Scientist: The target is the iron donor protein CyaY from Myxococcia. The site is mostly strands and loops, where hydrophobic side chains lie among charged ones. How does a nanobody cover the former without stranding the latter away from water?

The target sequence is: MEEKVYRQLVDQAFARIDAAFEDADPDLAESALSQGTLTVTFNNRLRLIISPQTPVRQIWVAFRDRAWHLDHQADTGSWVDDRGQGVELYRLVEQLAHEQAGLQIRV

The starting nanobody is: QVQLQESGGGLVQAGGSLRLSCAASGTFSIVYLTGWYRQAPGKERELVAGIPRDGSTVYADSVKGRFTISRDNAKNTVYLQMNSLKPEDTAVYYCAVMGVASDSGGIPDLYWGQGTQVTVSS

This is the structural model for those sequences.
Amino acid sequence: MEEKVYRQLVDQAFARIDAAFEDADPDLAESALSQGTLTVTFNNRLRLIISPQTPVRQIWVAFRDRAWHLDHQADTGSWVDDRGQGVELYRLVEQLAHEQAGLQIRV
Amino acid sequence: QVQLQESGGGLVQAGGSLRLSCAASGTFSIVYLTGWYRQAPGKERELVAGIPRDGSTVYADSVKGRFTISRDNAKNTVYLQMNSLKPEDTAVYYCAVMGVASDSGGIPDLYWGQGTQVTVSS
């Protein structure tokens, strides 16, 4: 995958996640983009860190004691972990927002 | 509070070498990534070399074979050995850790150093 295409896909993914939190109650959860990294802070102060990793063409996600390395799936437009855990980026964000903050968002 | 401090930057002629160091004050209970990022004027900050949690190493294509990241756990220090430097490597280099600081109450964050300038003259 060319770096330009990868950056466009990452920009699209980050914009999609950020937009899902724009309509959400900021007292429950808030997203922020800083230095190329997208962070979602929940009202329990836990953070979801979503970072592009250009050298490997992945999105890396960290939450508590877990981390995922996600590959883009061109046929579905999804980002799926590379270790067979069945984790998909947008569903993970929805799940964590609900579990940590009681927030029902659609990404 | 964890702080990262870079050192070893400077001015060097093309073809030369530099070794960057990053010392951390404080400790991490979990580290997802330790790495070196760089930012050239007018460009986004990008990872050039990293050590993920599994201990492997990753490099940007532009630096493979020329740069080597290493870690000395006893000194709580990460290094970037930069060989065969090119003018295109001119940037501010930032040490970064994505992790959970021991005093953070279990909250993951991305920690940055203040940056060190590397300038490669032709």

Colleague: Every structure and outcome here comes from computer prediction, with no assay behind it. Numbering runs sequentially along each chain, following no antibody scheme, and all edits are in the binder. The starting design is the current lead, though its placement on the target is uncertain.

Scientist: What does p.Tyr32Lys, in CDR1, do to complex formation?

Colleague: Complex formation is predicted to be disfavoured. An aromatic ring gives way to a flexible, positive chain, but neither design docks reliably enough to assign contacts.

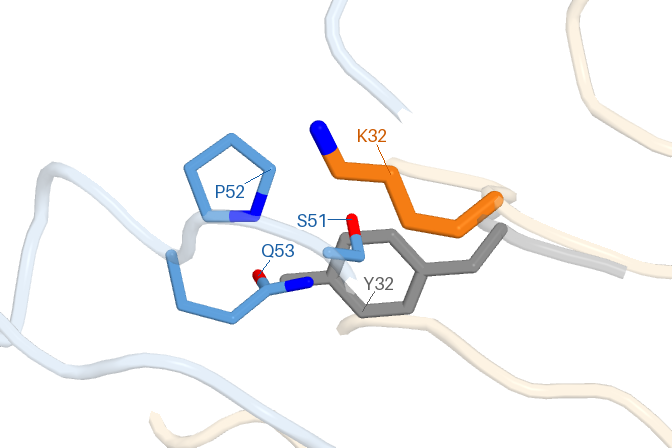
The p.Tyr32Lys edit near target Ser51, Pro52 and Gln53, with the old binder laid onto the new pose, the old side chain gray, the new orange and target residues blue. The close-ups each come from a single predicted structure, whose polar contacts are dashed; the text goes by what most predictions agree on, which may be fewer bonds.

Scientist: Does p.Tyr32Ile weaken binding?

Colleague: Yes, it is predicted to. Isoleucine is hydrophobic, so that property alone seems insufficient here, although the pose remains uncertain.

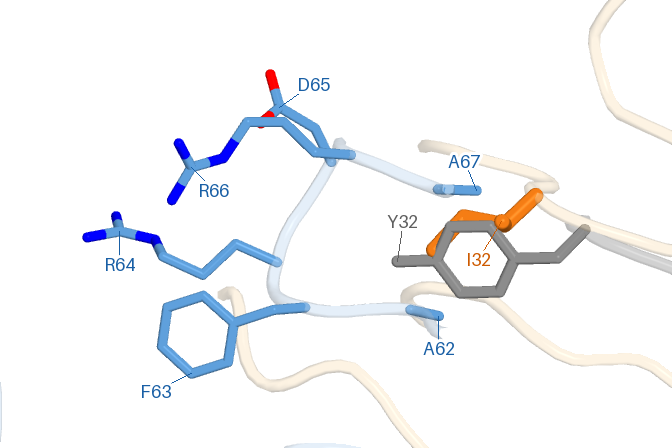
The p.Tyr32Ile edit with target residues Ala62 through Ala67.

Scientist: Does p.Pro52Gly, in CDR2, leave binding intact?

Colleague: No, it impairs predicted binding. Glycine may loosen a loop that proline restrains, but there are no dependable contacts to check this against.

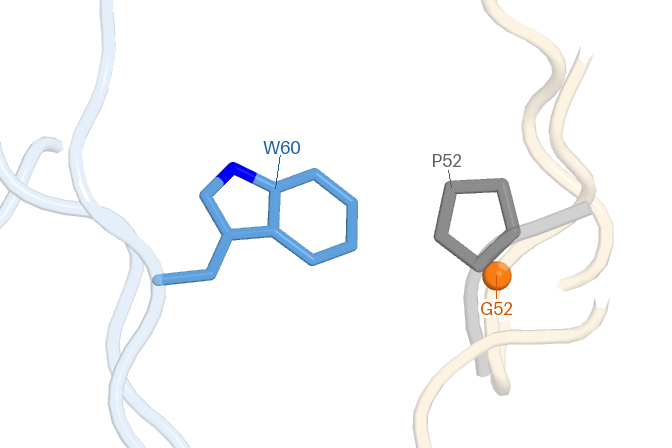
The p.Pro52Gly edit with target Trp60.

Scientist: How does p.Tyr59Met, also in CDR2, affect complex formation?

Colleague: It is predicted to make little difference. Trading the ring for a flexible thioether leaves the placement unresolved, and the edit is dropped.

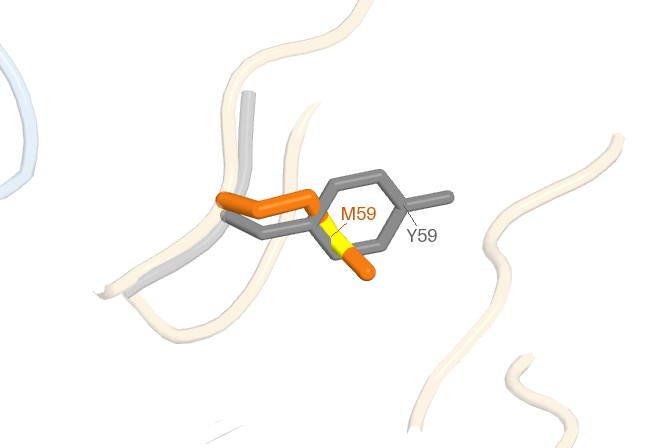
The p.Tyr59Met edit, with no target residue near enough to draw.

Scientist: Does p.Val100Pro, in CDR3, weaken binding?

Colleague: Yes, in the prediction it does. Proline restricts the backbone and removes an amide hydrogen, which might disturb the loop, though no trustworthy pose shows this.

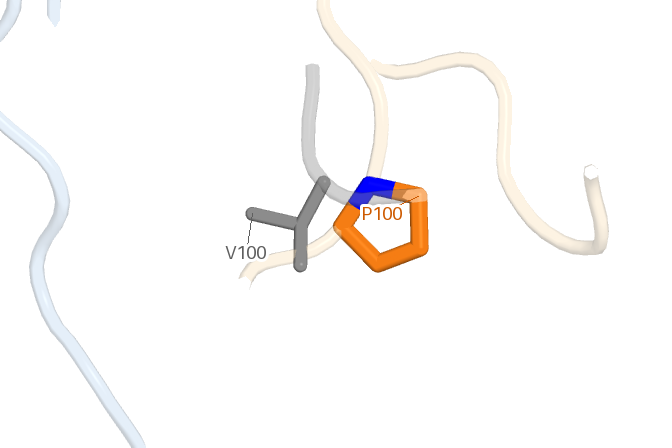
The p.Val100Pro edit, with the old binder laid onto the new pose and no target residue within drawing range.

Scientist: Does binding survive p.Ile30Leu, in CDR1?

Colleague: Yes, predicted binding is essentially untouched. The side chain only shifts its branch point, and docking stays uncertain. The starting design remains the current lead.

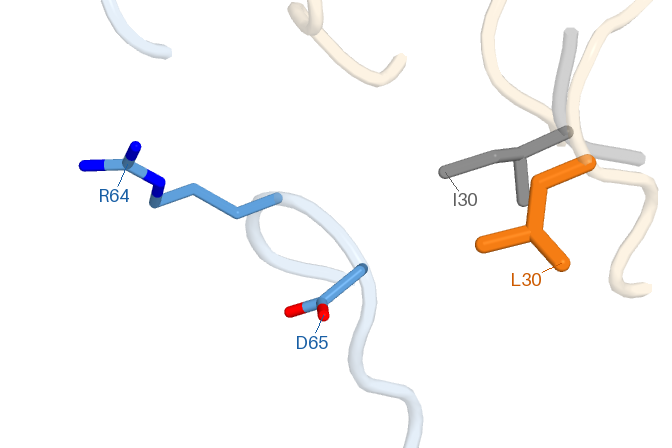
The p.Ile30Leu edit with target Arg64 and Asp65.

Scientist: What is the outlook for the complex with p.Tyr32Arg?

Colleague: Its formation is predicted to be disfavoured. Like lysine, arginine brings positive charge, but isoleucine also loses, so the missing ring is the likelier common cause. No reliable contacts confirm that.

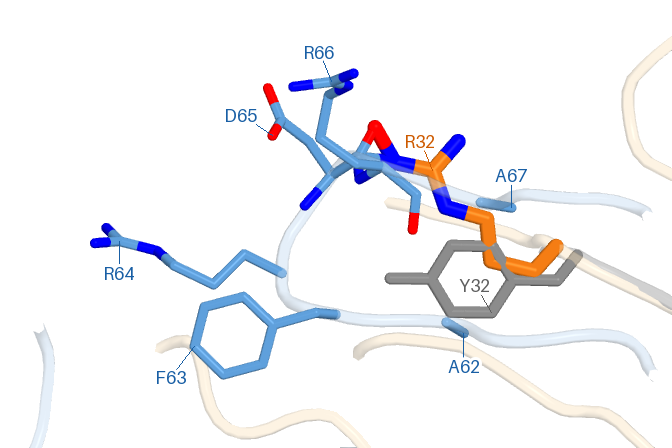
The p.Tyr32Arg edit with target residues Ala62 through Ala67.

Scientist: Does p.Ile30Val/p.Asp109Tyr weaken binding?

Colleague: Yes, it is expected to. A CDR1 side chain shrinks while a CDR3 carboxylate becomes a bulky ring. The pose is unsettled, and neither edit can be blamed alone.

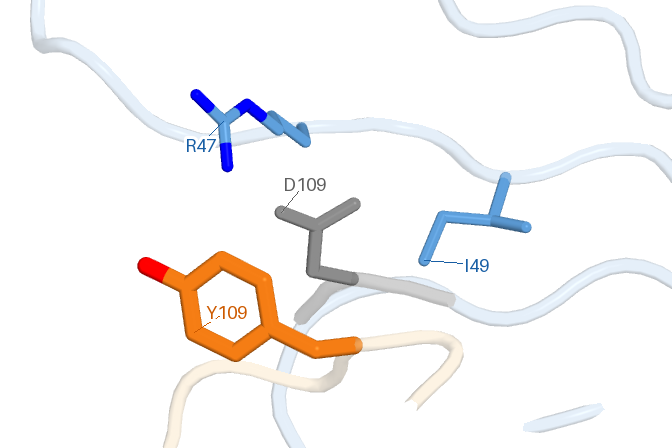
The p.Asp109Tyr edit with target Arg47 and Ile49.

Scientist: Does p.Ile30His leave binding intact?

Colleague: Yes, computed binding is about the same. Binder position 30 tolerates a polar ring as well as leucine, at least without a defined pose. Isoleucine stays.

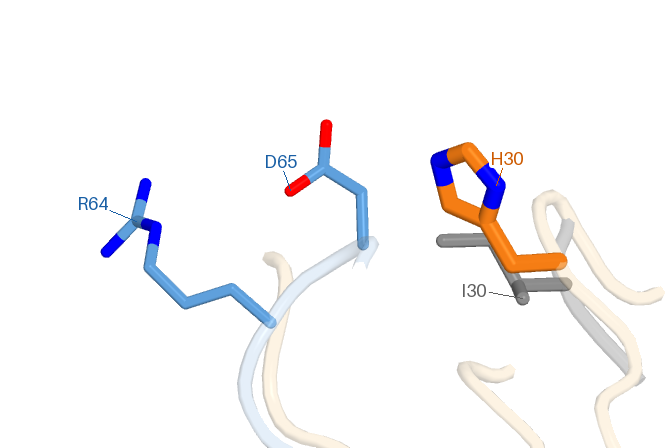
The p.Ile30His edit with target Arg64 and Asp65.

Scientist: What does p.Pro108Phe, in CDR3, do to complex formation?

Colleague: The prediction disfavours it. A large aromatic group may be hard to accommodate here, but the docking is too doubtful to identify a clash.

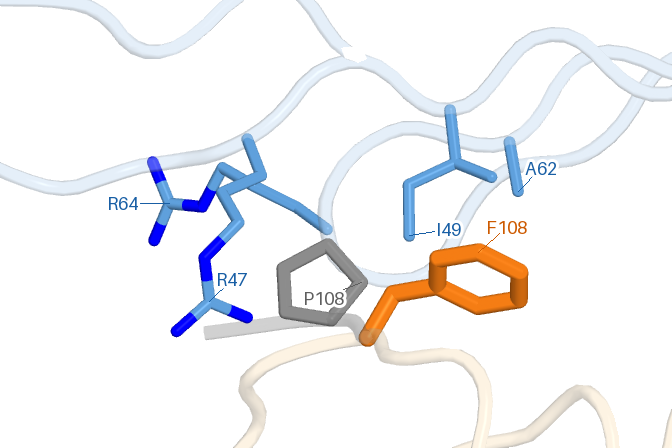
The p.Pro108Phe edit with target Arg47, Ile49, Ala62 and Arg64.

Scientist: Does p.Tyr32Gly/p.Ile107Thr weaken binding?

Colleague: Yes, modelled binding weakens, again without a settled pose. Losing the CDR1 ring fits the earlier pattern, but its effect cannot be separated from that of the smaller, polar threonine in CDR3.

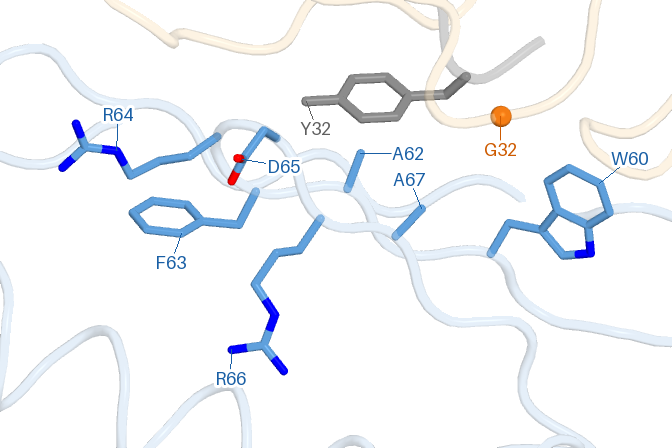
The p.Tyr32Gly edit with target Trp60 and Ala62 through Ala67.

Scientist: Is binding preserved with p.Asp109Gln?

Colleague: Yes, it is predicted to be essentially unchanged. A neutral amide does about as well as the carboxylate in this poorly placed binder, and the starting design is still the current lead.

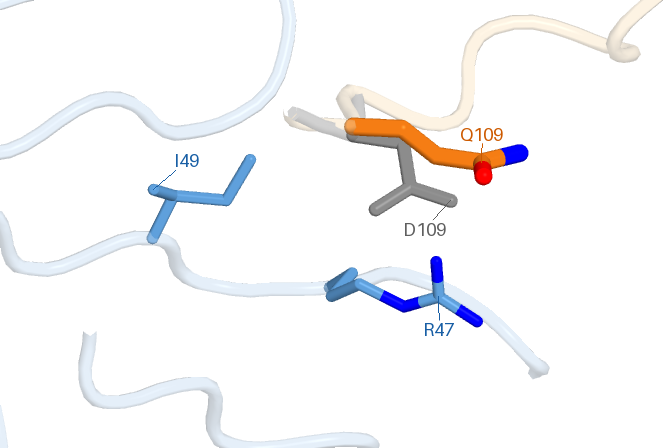
The p.Asp109Gln edit with target Arg47 and Ile49.

Scientist: How does p.Ile107Ser affect complex formation?

Colleague: Complex formation is predicted to be favoured, and this design becomes the current lead. Where the isoleucine version has no dependable placement, binder Ser107 rests against target Leu46 and hydrogen bonds to the backbone of target Arg47. A small polar residue plausibly lets CDR3 approach this strand closely enough to reach its backbone.

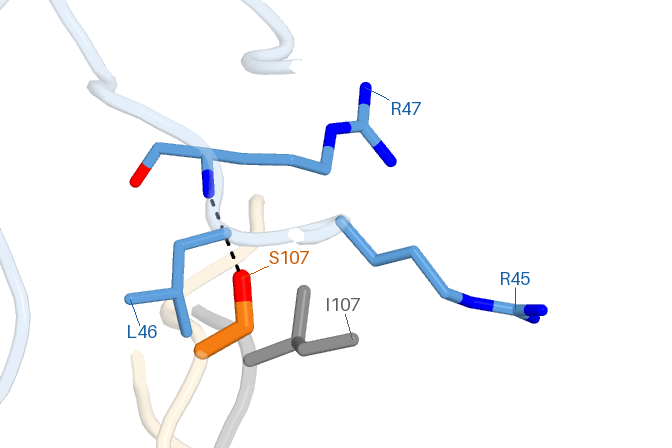
The p.Ile107Ser edit with target Arg45, Leu46 and Arg47.

Scientist: Does adding p.Pro52Lys weaken binding?

Colleague: No, predicted binding looks unaffected. Both residues lie against target Trp60, lysine perhaps using its hydrocarbon stem. Binder Tyr32 gains a hydrogen bond to the backbone of target Arg66 with no evident net benefit, so proline stays.

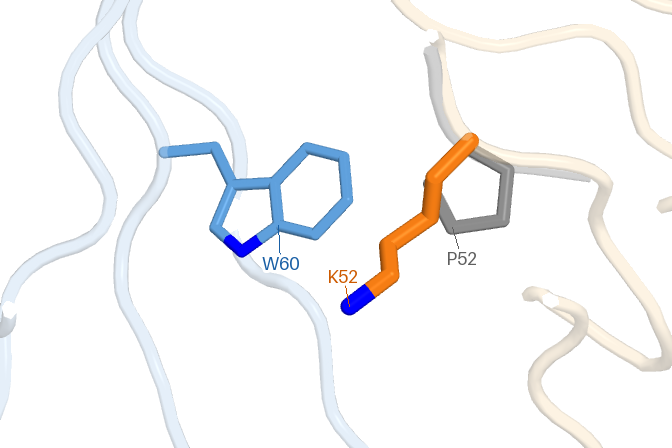
The p.Pro52Lys edit with target Trp60.

Scientist: Does p.Leu33Arg/p.Ser107Asp leave binding intact?

Colleague: No, it severely impairs predicted binding, and the pose becomes unreliable. In the current lead, CDR1 Leu33 touches target Trp60, while binder Ser107 meets target Leu46 and Arg47. Burying a charge at either spot could be costly, but the paired edits hide which matters. Both are discarded.

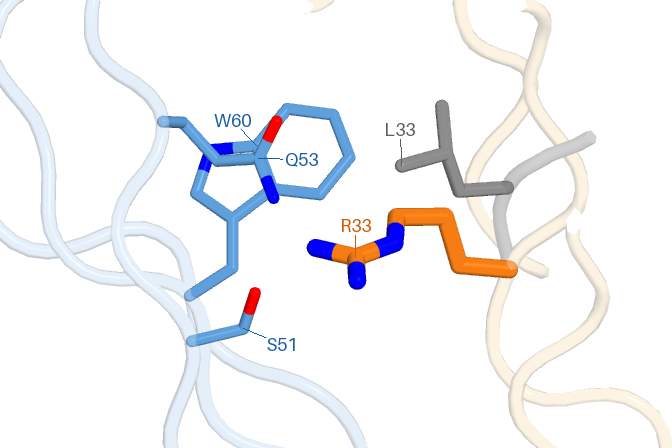
The p.Leu33Arg edit with target Ser51, Gln53 and Trp60.

Scientist: What does p.Tyr32Phe do to complex formation?

Colleague: It is predicted to favour it strongly, and joins Ser107 in the current lead. Binder Tyr32 contacts target Ala62 and Ala67 and hydrogen bonds to the backbone of target Arg64. Phenylalanine gives up that bond, keeps both alanines and adds packing against target Asp65 and Arg66. Without the hydroxyl, the ring may settle better against this loop. A need for the ring would also fit the losses with lysine, isoleucine, arginine and the glycine-containing pair, though those occur in the starting background.

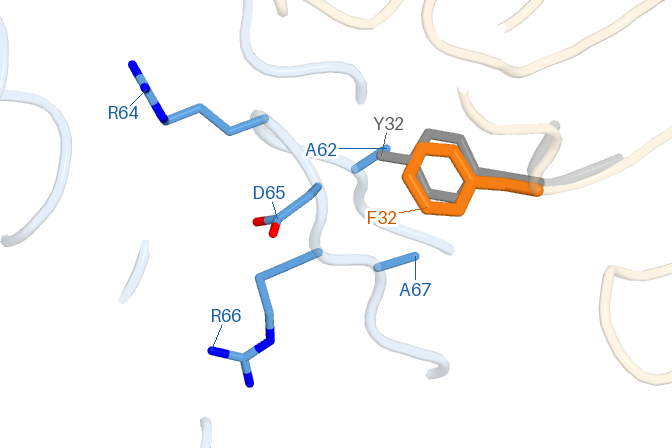
The p.Tyr32Phe edit with target Ala62 and Arg64 through Ala67.

Scientist: Does p.Ser29Arg/p.Pro108Ala weaken binding?

Colleague: No, it strengthens predicted binding, and both edits enter the current lead. Position 29, in CDR1, makes no consistent target contact before or after. Binder Pro108 touches target Ile49, Ala62, Phe63 and Arg64, whereas alanine keeps only Ala62 and Phe63. Meanwhile, binder Met98 gains packing against target Ala62, and binder Asp109 against target Arg47. A smaller residue may let CDR3 reseat, consistent with bulky phenylalanine faring worse at 108, but neither edit can take sole credit.

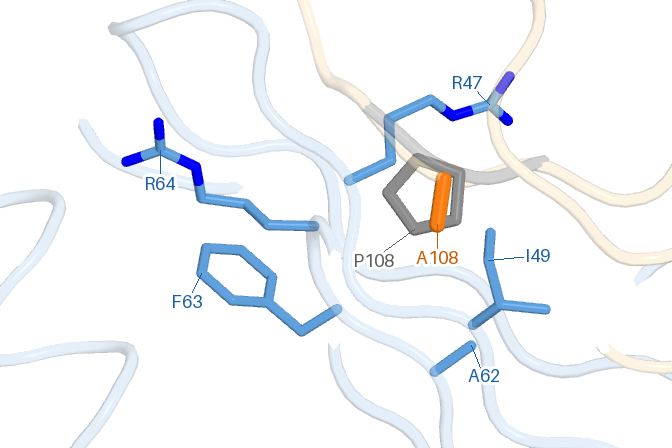
The p.Pro108Ala edit with target Arg47, Ile49, Ala62, Phe63 and Arg64.

Scientist: Does p.Leu110Ile, in CDR3, leave binding intact?

Colleague: Yes, modelled binding is essentially untouched. Either isomer sits against target Thr37. Binder Met98 picks up a contact with target Trp60 to no clear advantage, and leucine is retained.

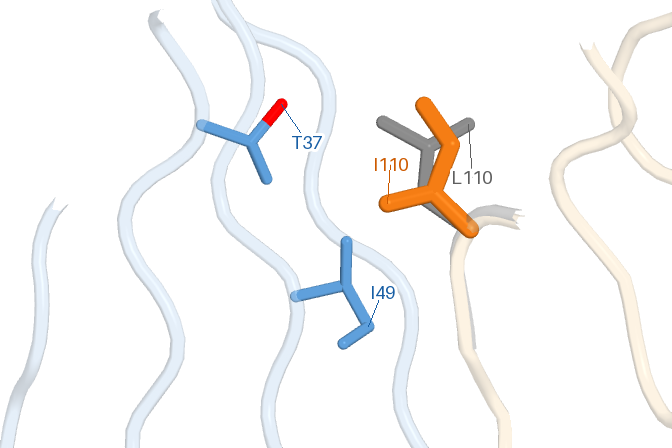
The p.Leu110Ile edit with target Thr37 and Ile49.

Scientist: Which design is best overall?

Colleague: The one carrying p.Ser29Arg/p.Tyr32Phe/p.Ile107Ser/p.Pro108Ala. It is predicted to bind far better than the start, with a confidently modelled interface.

Its sequence is: QVQLQESGGGLVQAGGSLRLSCAASGTFRIVFLTGWYRQAPGKERELVAGIPRDGSTVYADSVKGRFTISRDNAKNTVYLQMNSLKPEDTAVYYCAVMGVASDSGGSADLYWGQGTQVTVSS

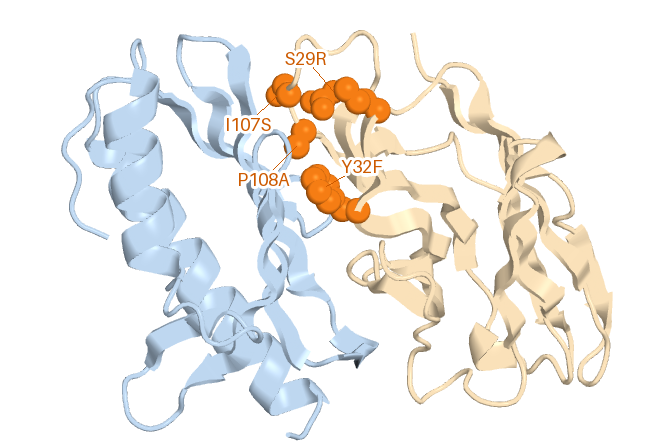
The whole final complex, with the target pale blue, the binder pale orange and side chains that differ from the start as orange spheres.

Scientist: What does this target want from a binder?

Colleague: The predictions most clearly favour an aromatic ring without a hydroxyl at binder position 32, against target Ala62 and Asp65 through Ala67, and a small polar serine at binder position 107, beside target Leu46 and the Arg47 backbone. Alanine at binder position 108 is favoured in company with Arg29.

Around these, binder Leu33 and Pro52 offer nonpolar surface to target Trp60. Binder Ile30, Met98 and Leu110 meet target Asp65, Ala62 and Thr37 respectively, and binder Asp109 forms a salt bridge with target Arg47.

Other modelled contacts go untested by any edit. Framework Tyr37 and Arg45 hydrogen bond to target Gln53 and Gln35 respectively, and framework Asp61 pairs with target Arg57. Binder Leu47 and Val58 cover target Pro55 and Val56. Framework Glu46 lies near target Glu3, a possible repulsion.

The predictions argue against removing the ring at binder position 32, and against glycine at 52, proline at 100, phenylalanine at 108 or valine at 30 paired with tyrosine at 109, although those comparisons rest on uncertain poses. They strongly disfavour putting arginine at 33 together with aspartate at 107, where uncharged residues otherwise fit against the target.